In Silico Binding Changes in a Minibinder Against a NIPSNAP Domain Protein

The target is a NIPSNAP domain-containing protein from a Thorarchaeota archaeon, possibly shown as only one of its domains. Every structure and every outcome described here was computed; nothing was measured.

Target sequence: MALIMMYKTQIKPDKLEEMDELRGAFMDIYEKHDVDVIGHWRESKTPHISYYMARYDDEDDYTKTVLKLHEDHQYRELTARLNEIRTDFEATRLTPV

The site joins helical residues, among them E59, Y62, T63, V66, L67, H70 and R76, to a strand patch that includes F89, A91 and R93, with R86 in a loop nearby. It is largely greasy and aromatic, with charges around it. The binder is a 63-residue minibinder. In its starting model, helix 1 supplied R16, V20, L24, H27 and K28, helix 3 supplied Y59, and the tail supplied S62 and I63. Each trial below altered the working design, meaning the best design so far.

Starting binder sequence: NSNEGETEEERRDRLRRYLVRAKLQMHKNGLDFRKDILAVARREFSEDDIPILKELMNYIRSI

Modelled complex:
């Protein structure tokens, strides 16, 4: 059963440029690990709130992929940088209808 | 640890894998990772692991 993970991220409003840099770097890591990122969006009136979605084949694919990402030193460094500017974070599991 | 030959980095990697897996499983089951994971971790790991687990918890909560 396909699984879509939707991530909502809120950052400090004065850190938009750092977030743009981080987003680009995260995308390189996602490509390295064959993560199927569907897209990135920013709220049109609140640019410090953004979303991205990734598609996984099933729960096993999701679990293995996330574990593999956290073994990547670059991924962990990027996550640490994001943590310094992030003020809120939500992960939502979505399934097809 | 000296009996197992585990370095500090290897211990950190083992604990990180455990916490990531636990967070994913708890999220799947609708459980609150923040409330439950430290109690489980204390049953599974030594007192020497606790400072590393607390550091990793801050990291894992952010993902």
């Amino acid at each position: 059963m396909a699984l879509i993970m939707m991530y909502k991220t809120q950052i400090k409003p004065d850190k938009l440029e750092e977030m743009d840099e981080l987003r680009g770097a995260f995308m390189d890591i996602y490509e390295k690990h064959d993560v199927d990122v569907i897209g990135h969006w920013r709220e049109s009136k609140t640019p410090h709130i953004s979303y991205y979605m990734a598609r996984y084949d099933d729960e096993d694919d999701y679990t293995k992929t996330v574990l593999k990402l956290h073994e990547d030193h670059q991924y962990r460094e990027l996550t640490a940088r994001l943590n310094e500017i992030r003020t809120d974070f939500e992960a939502t599991r979505l399934t097809p209808v | 640890n000296s009996n197992e030959g585990e370095t500090e980095e290897e211990r950190r990697d083992r604990l990180r894998r455990y916490l990531v897996r636990a967070k994913l499983q708890m999220h799947k089951n609708g459980l609150d990772f923040r409330k439950d994971i430290l109690a489980v971790a204390r049953r599974e790991f030594s007192e020497d692991d606790i400072p590393i687990l607390k550091e990793l918890m801050n990291y894992i909560r952010s993902i």

Trial 1. R17V/V20T/L24F is the variant whose binding to the target was assessed here, and that binding was predicted to be far weaker than that of the working design, which stayed as it was. Binder V20 had packed against target L67 and H70, and L24 against Y62, T63 and V66, while R17 only grazed L67 and E71. The model could not place the new side chains reliably. Threonine is more polar than valine, which may suit L67 poorly, but the three changes cannot be separated.

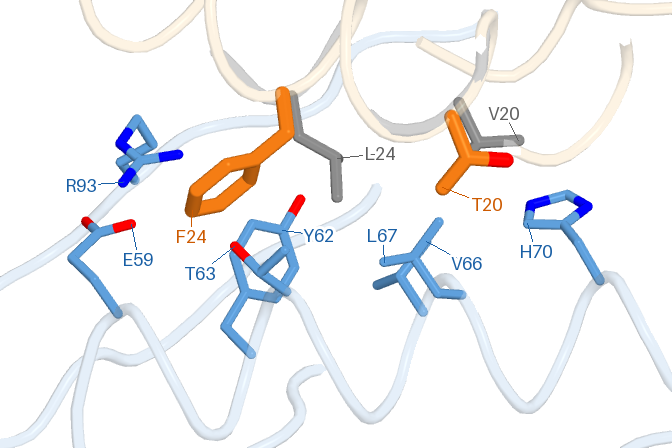
Binder changes V20T and L24F near target Y62, V66, L67 and H70, with the old side chains gray, the new ones orange and the target blue. Only one of the repeated predictions is pictured each time, with dashes for its possible hydrogen bonds; only those that persist from model to model count as bonds in the text.

Trial 2. It would seem, from the prediction, that Y59I left affinity for the target lower, so the change was dropped. Binder Y59 had hydrogen-bonded to target H70 and packed on H70, R76 and T79. No dependable placement emerged for I59. Isoleucine has neither a hydroxyl nor an aromatic ring, which probably cost the binder both kinds of contact.

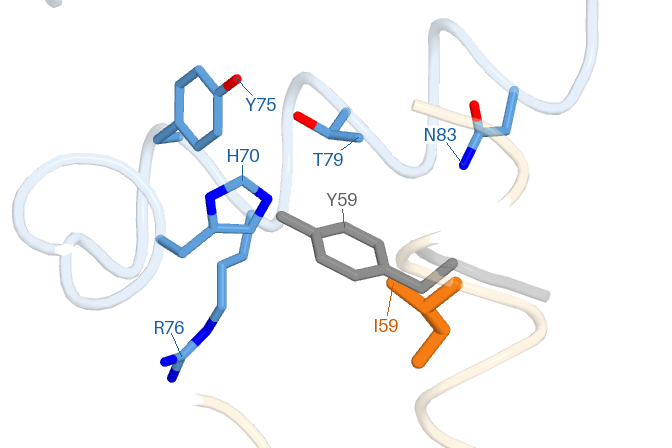
Binder change Y59I beside target H70, R76 and T79.

Trial 3. Checked in silico, N58H looked like a wash, and the working design was kept. Binder N58 had only brushed target N83; in the variant, the backbone of H58 hydrogen-bonded to N83. Elsewhere, binder R16 lost its packing on H70 and S62 its hydrogen bond to N83. These gains and losses may roughly cancel.

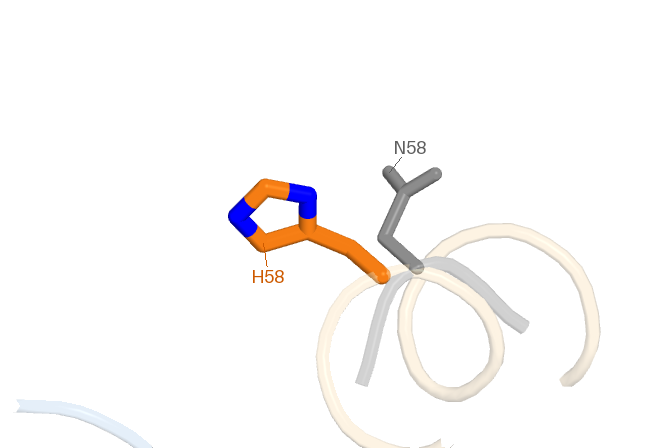
Binder change N58H, with no target residue near enough to be drawn.

Trial 4. Applied to the working design, H27Y was predicted to disfavor binding, and it was not carried forward. The side chain of binder H27 had hydrogen-bonded to the backbone of target A91 while packing on A91 and R93. Y27 had no reliable modelled position. Tyrosine is bulkier than histidine, so it may fit less well in this spot.

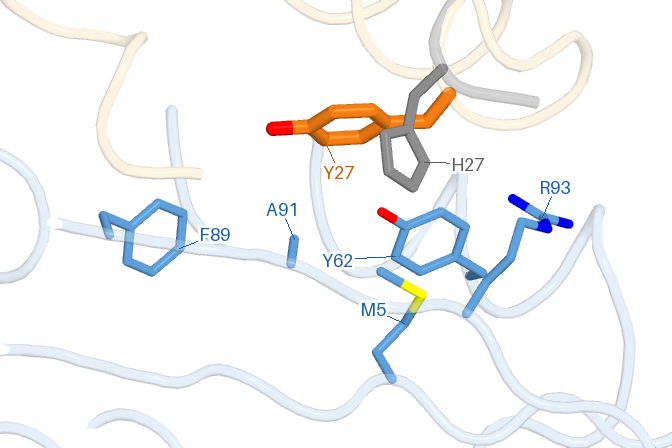
Binder change H27Y near target Y62, A91 and R93.

Trial 5. R16E/H27Q/S62E is the variant whose binding was assessed here, and that binding was predicted to be weaker than that of the working design, which remained in place. Binder R16 had packed on target H70 and R76 despite sharing R76's positive charge, H27 had held A91 and R93, and S62 had bonded to N83 and, through its backbone, to R86. None of the replacements could be placed with confidence. Glutamate at 16 should remove the repulsion from R76, yet the set as a whole did not benefit. Which change did the harm is unknown.

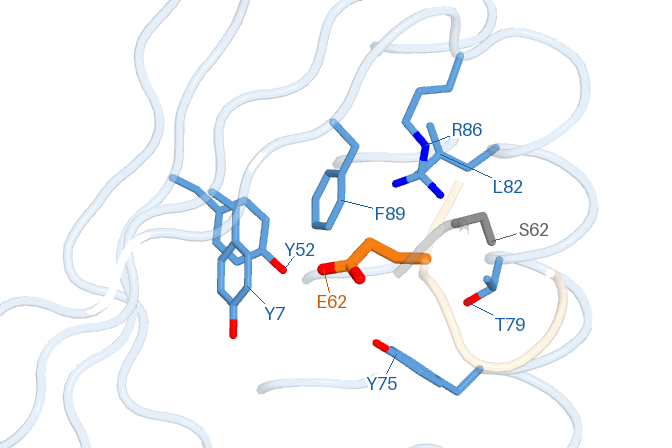
Binder change S62E near target Y52, R86 and F89, with the variant laid onto the earlier pose.

Trial 6. It would seem, from the prediction, that R16L/L24F/K28R left affinity much lower, and the working design was unchanged. Binder R16 had contacted target H70 and R76, L24 had filled a space beside Y62, T63 and V66, and K28 had packed on E59 and R93. The replacements had no trustworthy placement. Phenylalanine is larger than leucine and may crowd that space, though nothing here isolates its effect.

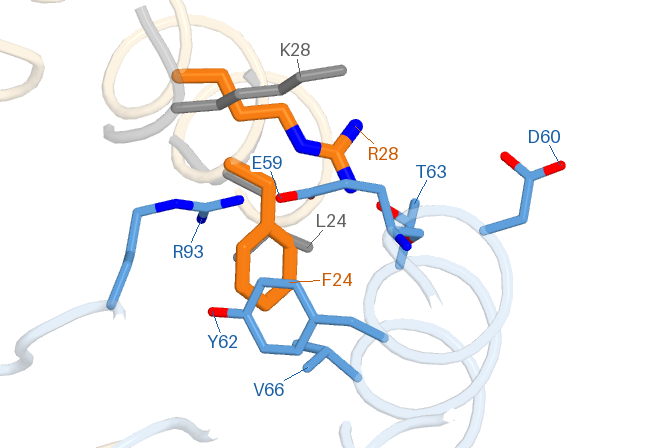
Binder changes L24F and K28R near target E59, Y62, V66 and R93, with the variant laid onto the earlier pose.

Trial 7. Checked in silico, N58S looked like a wash, so the working design stood. Binder N58 had made only slight contact with target N83, and S58 made no lasting contact at all. A side chain that contributes little can probably be shortened at little cost.

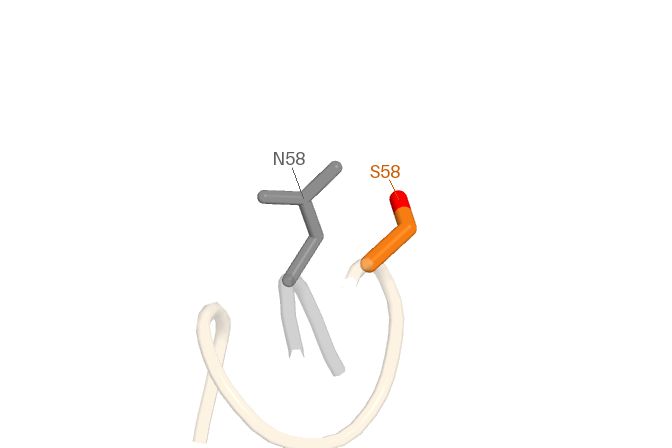
Binder change N58S, with no target residue near enough to be drawn.

Trial 8. Applied to the working design, I63P was predicted to favor binding by a large margin, and it became the new working design. Binder I63 had packed on target H70; P63 only skimmed F89, E90 and A91 as the whole pose moved. Binder V20 gained packing on V66, while Y59 gave up its contacts with H70 and now packed on R76 and A80. K28 lost E59 and came near R93, and R34 came near R86, both pairings of like charge. These contacts do not explain so large a gain.

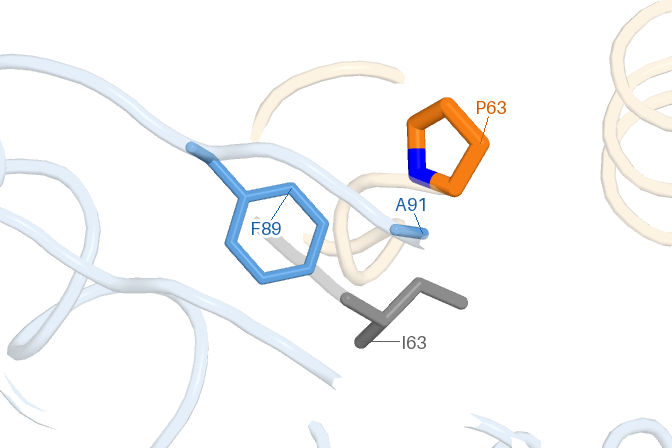
Binder change I63P near target F89 and A91, with the old binder laid onto the new pose.

Trial 9. I60Y is the variant whose binding was assessed here, and that binding was predicted to be far weaker than that of the working design, which was retained. Binder I60 had touched target H70, T79 and N83 only lightly. Y60 could not be placed reliably. Tyrosine's greater size may be awkward here.

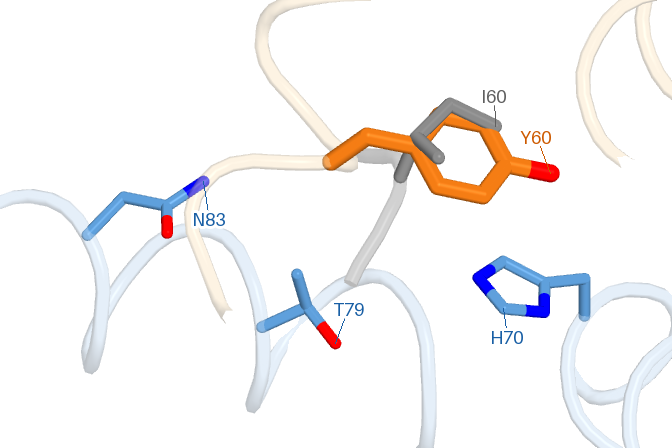
Binder change I60Y near target H70, T79 and N83, with the variant laid onto the earlier pose.

Trial 10. It would seem, from the prediction, that R21F/Y59F/I60Y left affinity much lower, and none of it was kept. Binder R21 had packed on target L67, Y59 on R76 and A80, and I60 had lightly touched H70, T79 and N83. All three new side chains lacked a dependable position. I60Y had already done as badly alone, so its bulk may be enough to account for the result; the effects of R21F and Y59F remain unknown.

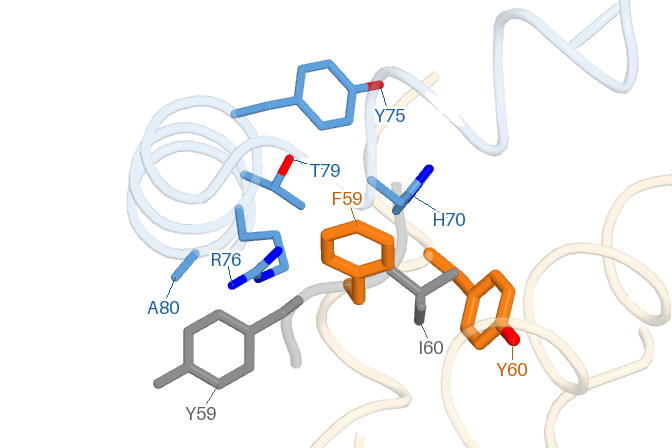
Binder changes Y59F and I60Y near target H70, R76, T79 and A80, with the variant laid onto the earlier pose.

Trial 11. Checked in silico, S2P/R21L/S62N looked like a plain binder upgrade, and all three changes entered the working design. Binder residue 2 made no steady target contact before or after. L21 packed on target L67 as R21 had, and N62 kept the packing on F89 but not S62's hydrogen bond to R86. Leucine is a nonpolar match for L67, which may have helped, but the trial does not show which change mattered.

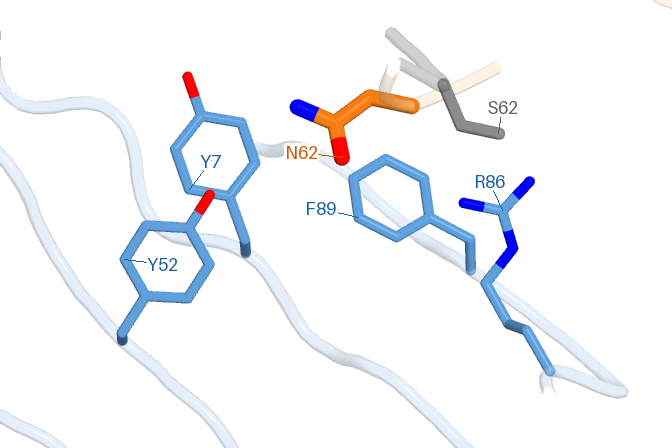
Binder change S62N near target Y52, R86 and F89.

Trial 12. Applied to the working design, N3L/Y59I/I60Y was predicted to disfavor binding strongly, so it was set aside. Binder residue 3 never touched the target steadily. Y59's packing on target R76 and A80 gave way to a backbone hydrogen bond from I59 to N83, and Y60 packed on H70. The pose shifted, K28 regained E59, and V20 lost V66. Losing the aromatic ring at 59 and adding bulk at 60 may both have hurt.

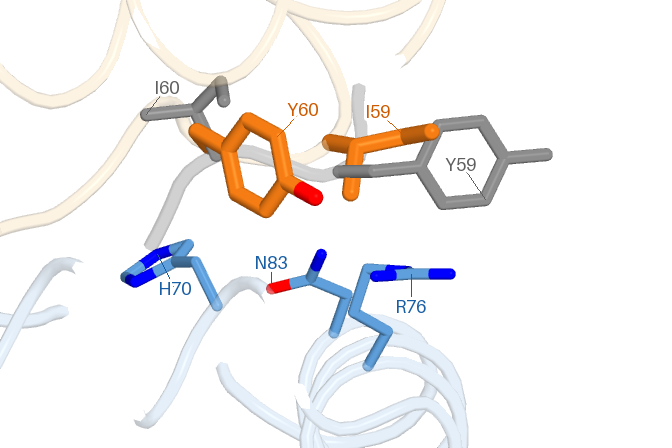
Binder changes Y59I and I60Y near target H70, R76 and N83, with the old binder laid onto the new pose.

Trial 13. N1G/H27E/Y59I is the variant whose binding was assessed here, and that binding was predicted to be far weaker than that of the working design, which did not change. Binder E27 formed a salt bridge with target R93 and bonded to Y62, but H27's contacts with A91 were gone. I59 lost the packing on R76 and A80, and V20 lost V66. R17 gained a salt bridge with E71. Well-matched charges evidently did not make up for the losses in this model.

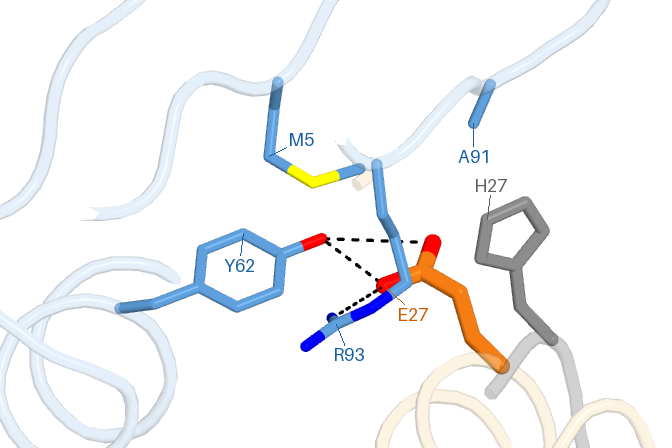
Binder change H27E near target Y62, A91 and R93, from the variant that also carried N1G and Y59I.

Trial 14. It would seem, from the prediction, that E8P/H27E/Y59I left affinity much lower, and the working design stayed put. Binder residue 8 had no steady target contact either way. E27 again paired with target R93 and Y62 but not A91, while I59 merely grazed T79 and N83. R61 also lost its packing on F26. The nonpolar contacts given up may outweigh the new charge pairing.

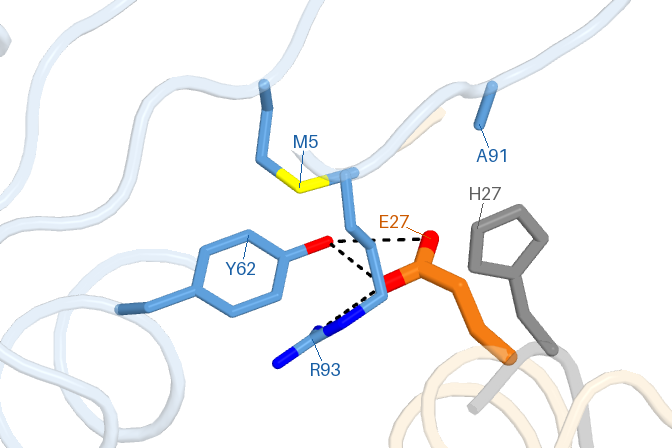
Binder change H27E near target Y62, A91 and R93, from the variant that also carried E8P and Y59I.

Trial 15. Checked in silico, H27E looked like a severe binder downgrade, and it was not adopted. Alone, binder E27 kept only a hydrogen bond to target Y62, losing A91 and R93. R16 also lost H70, and R61 its hydrogen bond to Y52. A negatively charged side chain probably suits the A91 surface less well than histidine.

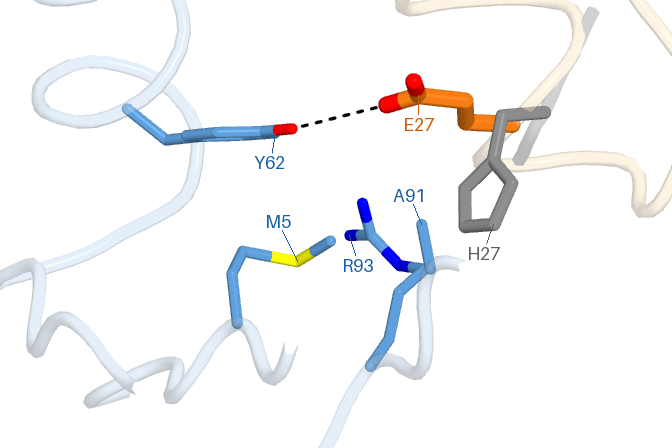
Binder change H27E alone near target Y62, A91 and R93.

Trial 16. Applied to the working design, Y59I was predicted to disfavor binding strongly, leaving the working design as before. Binder I59 barely met target T79 and N83, where Y59 had packed on R76 and A80. I60 gained H70, but V20 lost V66 and R61 lost F26. The smaller, non-aromatic side chain probably covers less of this surface.

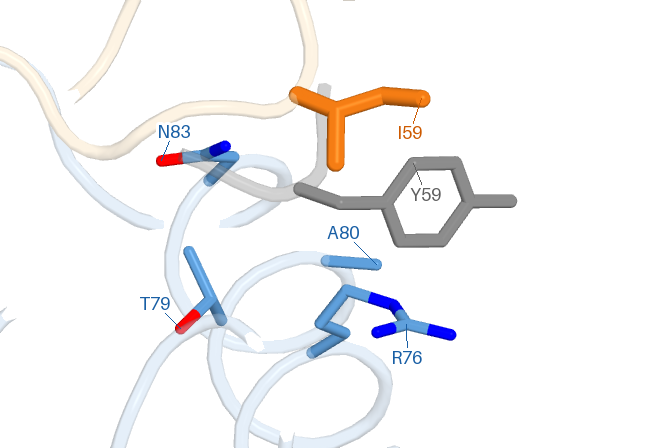
Binder change Y59I alone near target R76, T79, A80 and N83.

Trial 17. I60Y is the variant whose binding was assessed here, and that binding was predicted to be far weaker than that of the working design, which was kept. Yet binder Y60 hydrogen-bonded to and packed on target H70, and Y59 gained contacts with R76, T79 and N83. R16 lost H70 and V20 lost V66. Bulk at 60 may disturb helix 1's fit, though the contacts alone do not settle it.

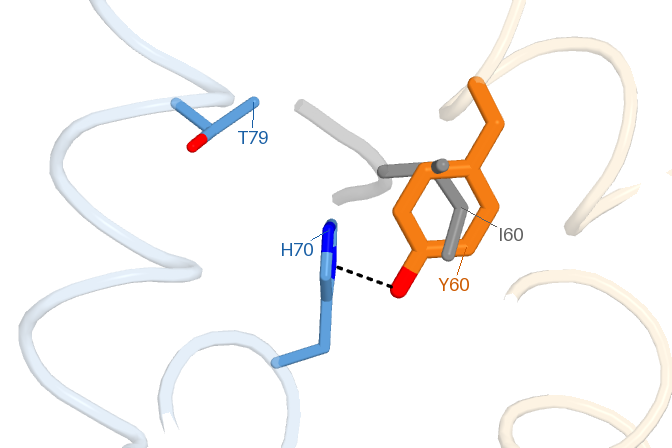
Binder change I60Y near target H70 and T79.

Trial 18. It would seem, from the prediction, that V20I/Y59E/N62Y left affinity much lower, and the working design was not altered. Binder I20 kept target L67 and H70 but lost V66, E59 made only faint contact, and Y62 spread over Y7, F89 and A91. R16 lost H70, and R61 its bond to Y52. Glutamate lacks tyrosine's aromatic surface, which may have mattered, but the changes were not separated.

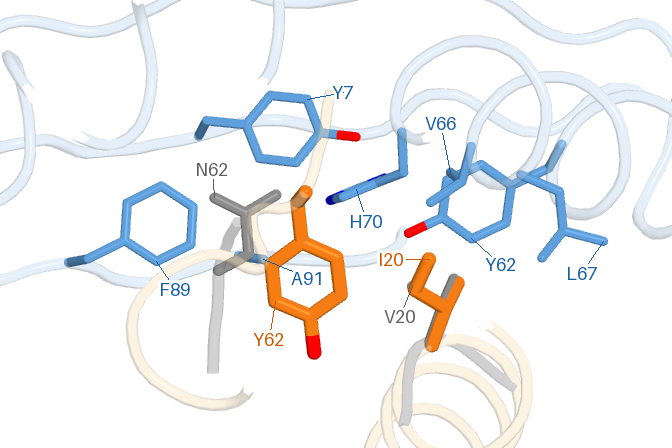
Binder changes V20I and N62Y near target V66, L67, H70 and F89, with the old binder laid onto the new pose.

Trial 19. Checked in silico, R17L looked like a severe binder downgrade, and the working design stood. Binder R17 had packed on target L67, and L17 had no reliable placement. Leucine should tolerate a greasy neighbor, so that contact does not explain the drop; losing a positive charge near E71 may contribute.

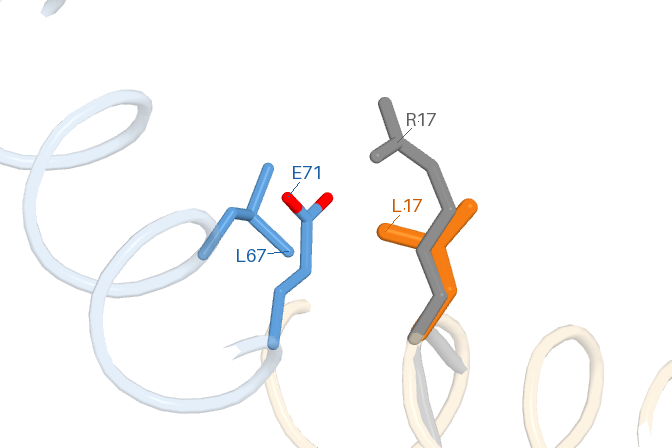
Binder change R17L near target L67 and E71, with the variant laid onto the earlier pose.

The best design overall was the one from trial 11, which carries S2P, R21L, S62N and I63P and was predicted to bind far better than the start.

Final binder sequence: NPNEGETEEERRDRLRRYLVLAKLQMHKNGLDFRKDILAVARREFSEDDIPILKELMNYIRNP

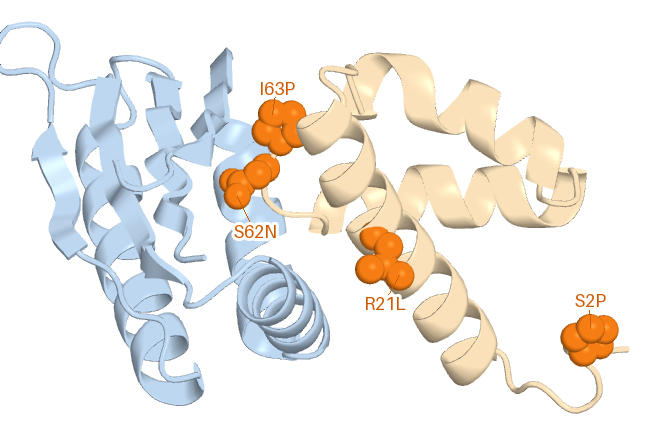
The whole final complex, with the target pale blue, the binder pale orange and the side chains that differ from the start as orange spheres.

What the predictions favor for this target is a helix 1 with a nonpolar face. Binder V20, L21 and L24 lie along target Y62, T63, V66 and L67, and medium-sized aliphatic side chains suit them, though their alternatives were tried only in combinations. H27 is better supported: it reaches A91 and R93, and tyrosine and glutamate each did worse there alone, even though glutamate can pair with R93. R17 should stay, since leucine alone was costly.

On helix 3, Y59 calls for an aromatic residue with a hydroxyl. Isoleucine lost ground in both backgrounds; phenylalanine was never tested alone. Position 60 should keep its isoleucine and avoid tyrosine, whose new contacts did not rescue it. Position 58 looked tolerant in the starting background.

In the tail, proline at 63 brought the largest predicted gain, for reasons the contacts leave open. N62 packs on F89. R61 reaches F26, Y30, Y52 and Y75 in the final model, so it is worth keeping, although it was never varied. Above all, the predictions caution against judging a change by one new hydrogen bond or salt bridge when it gives up packing elsewhere.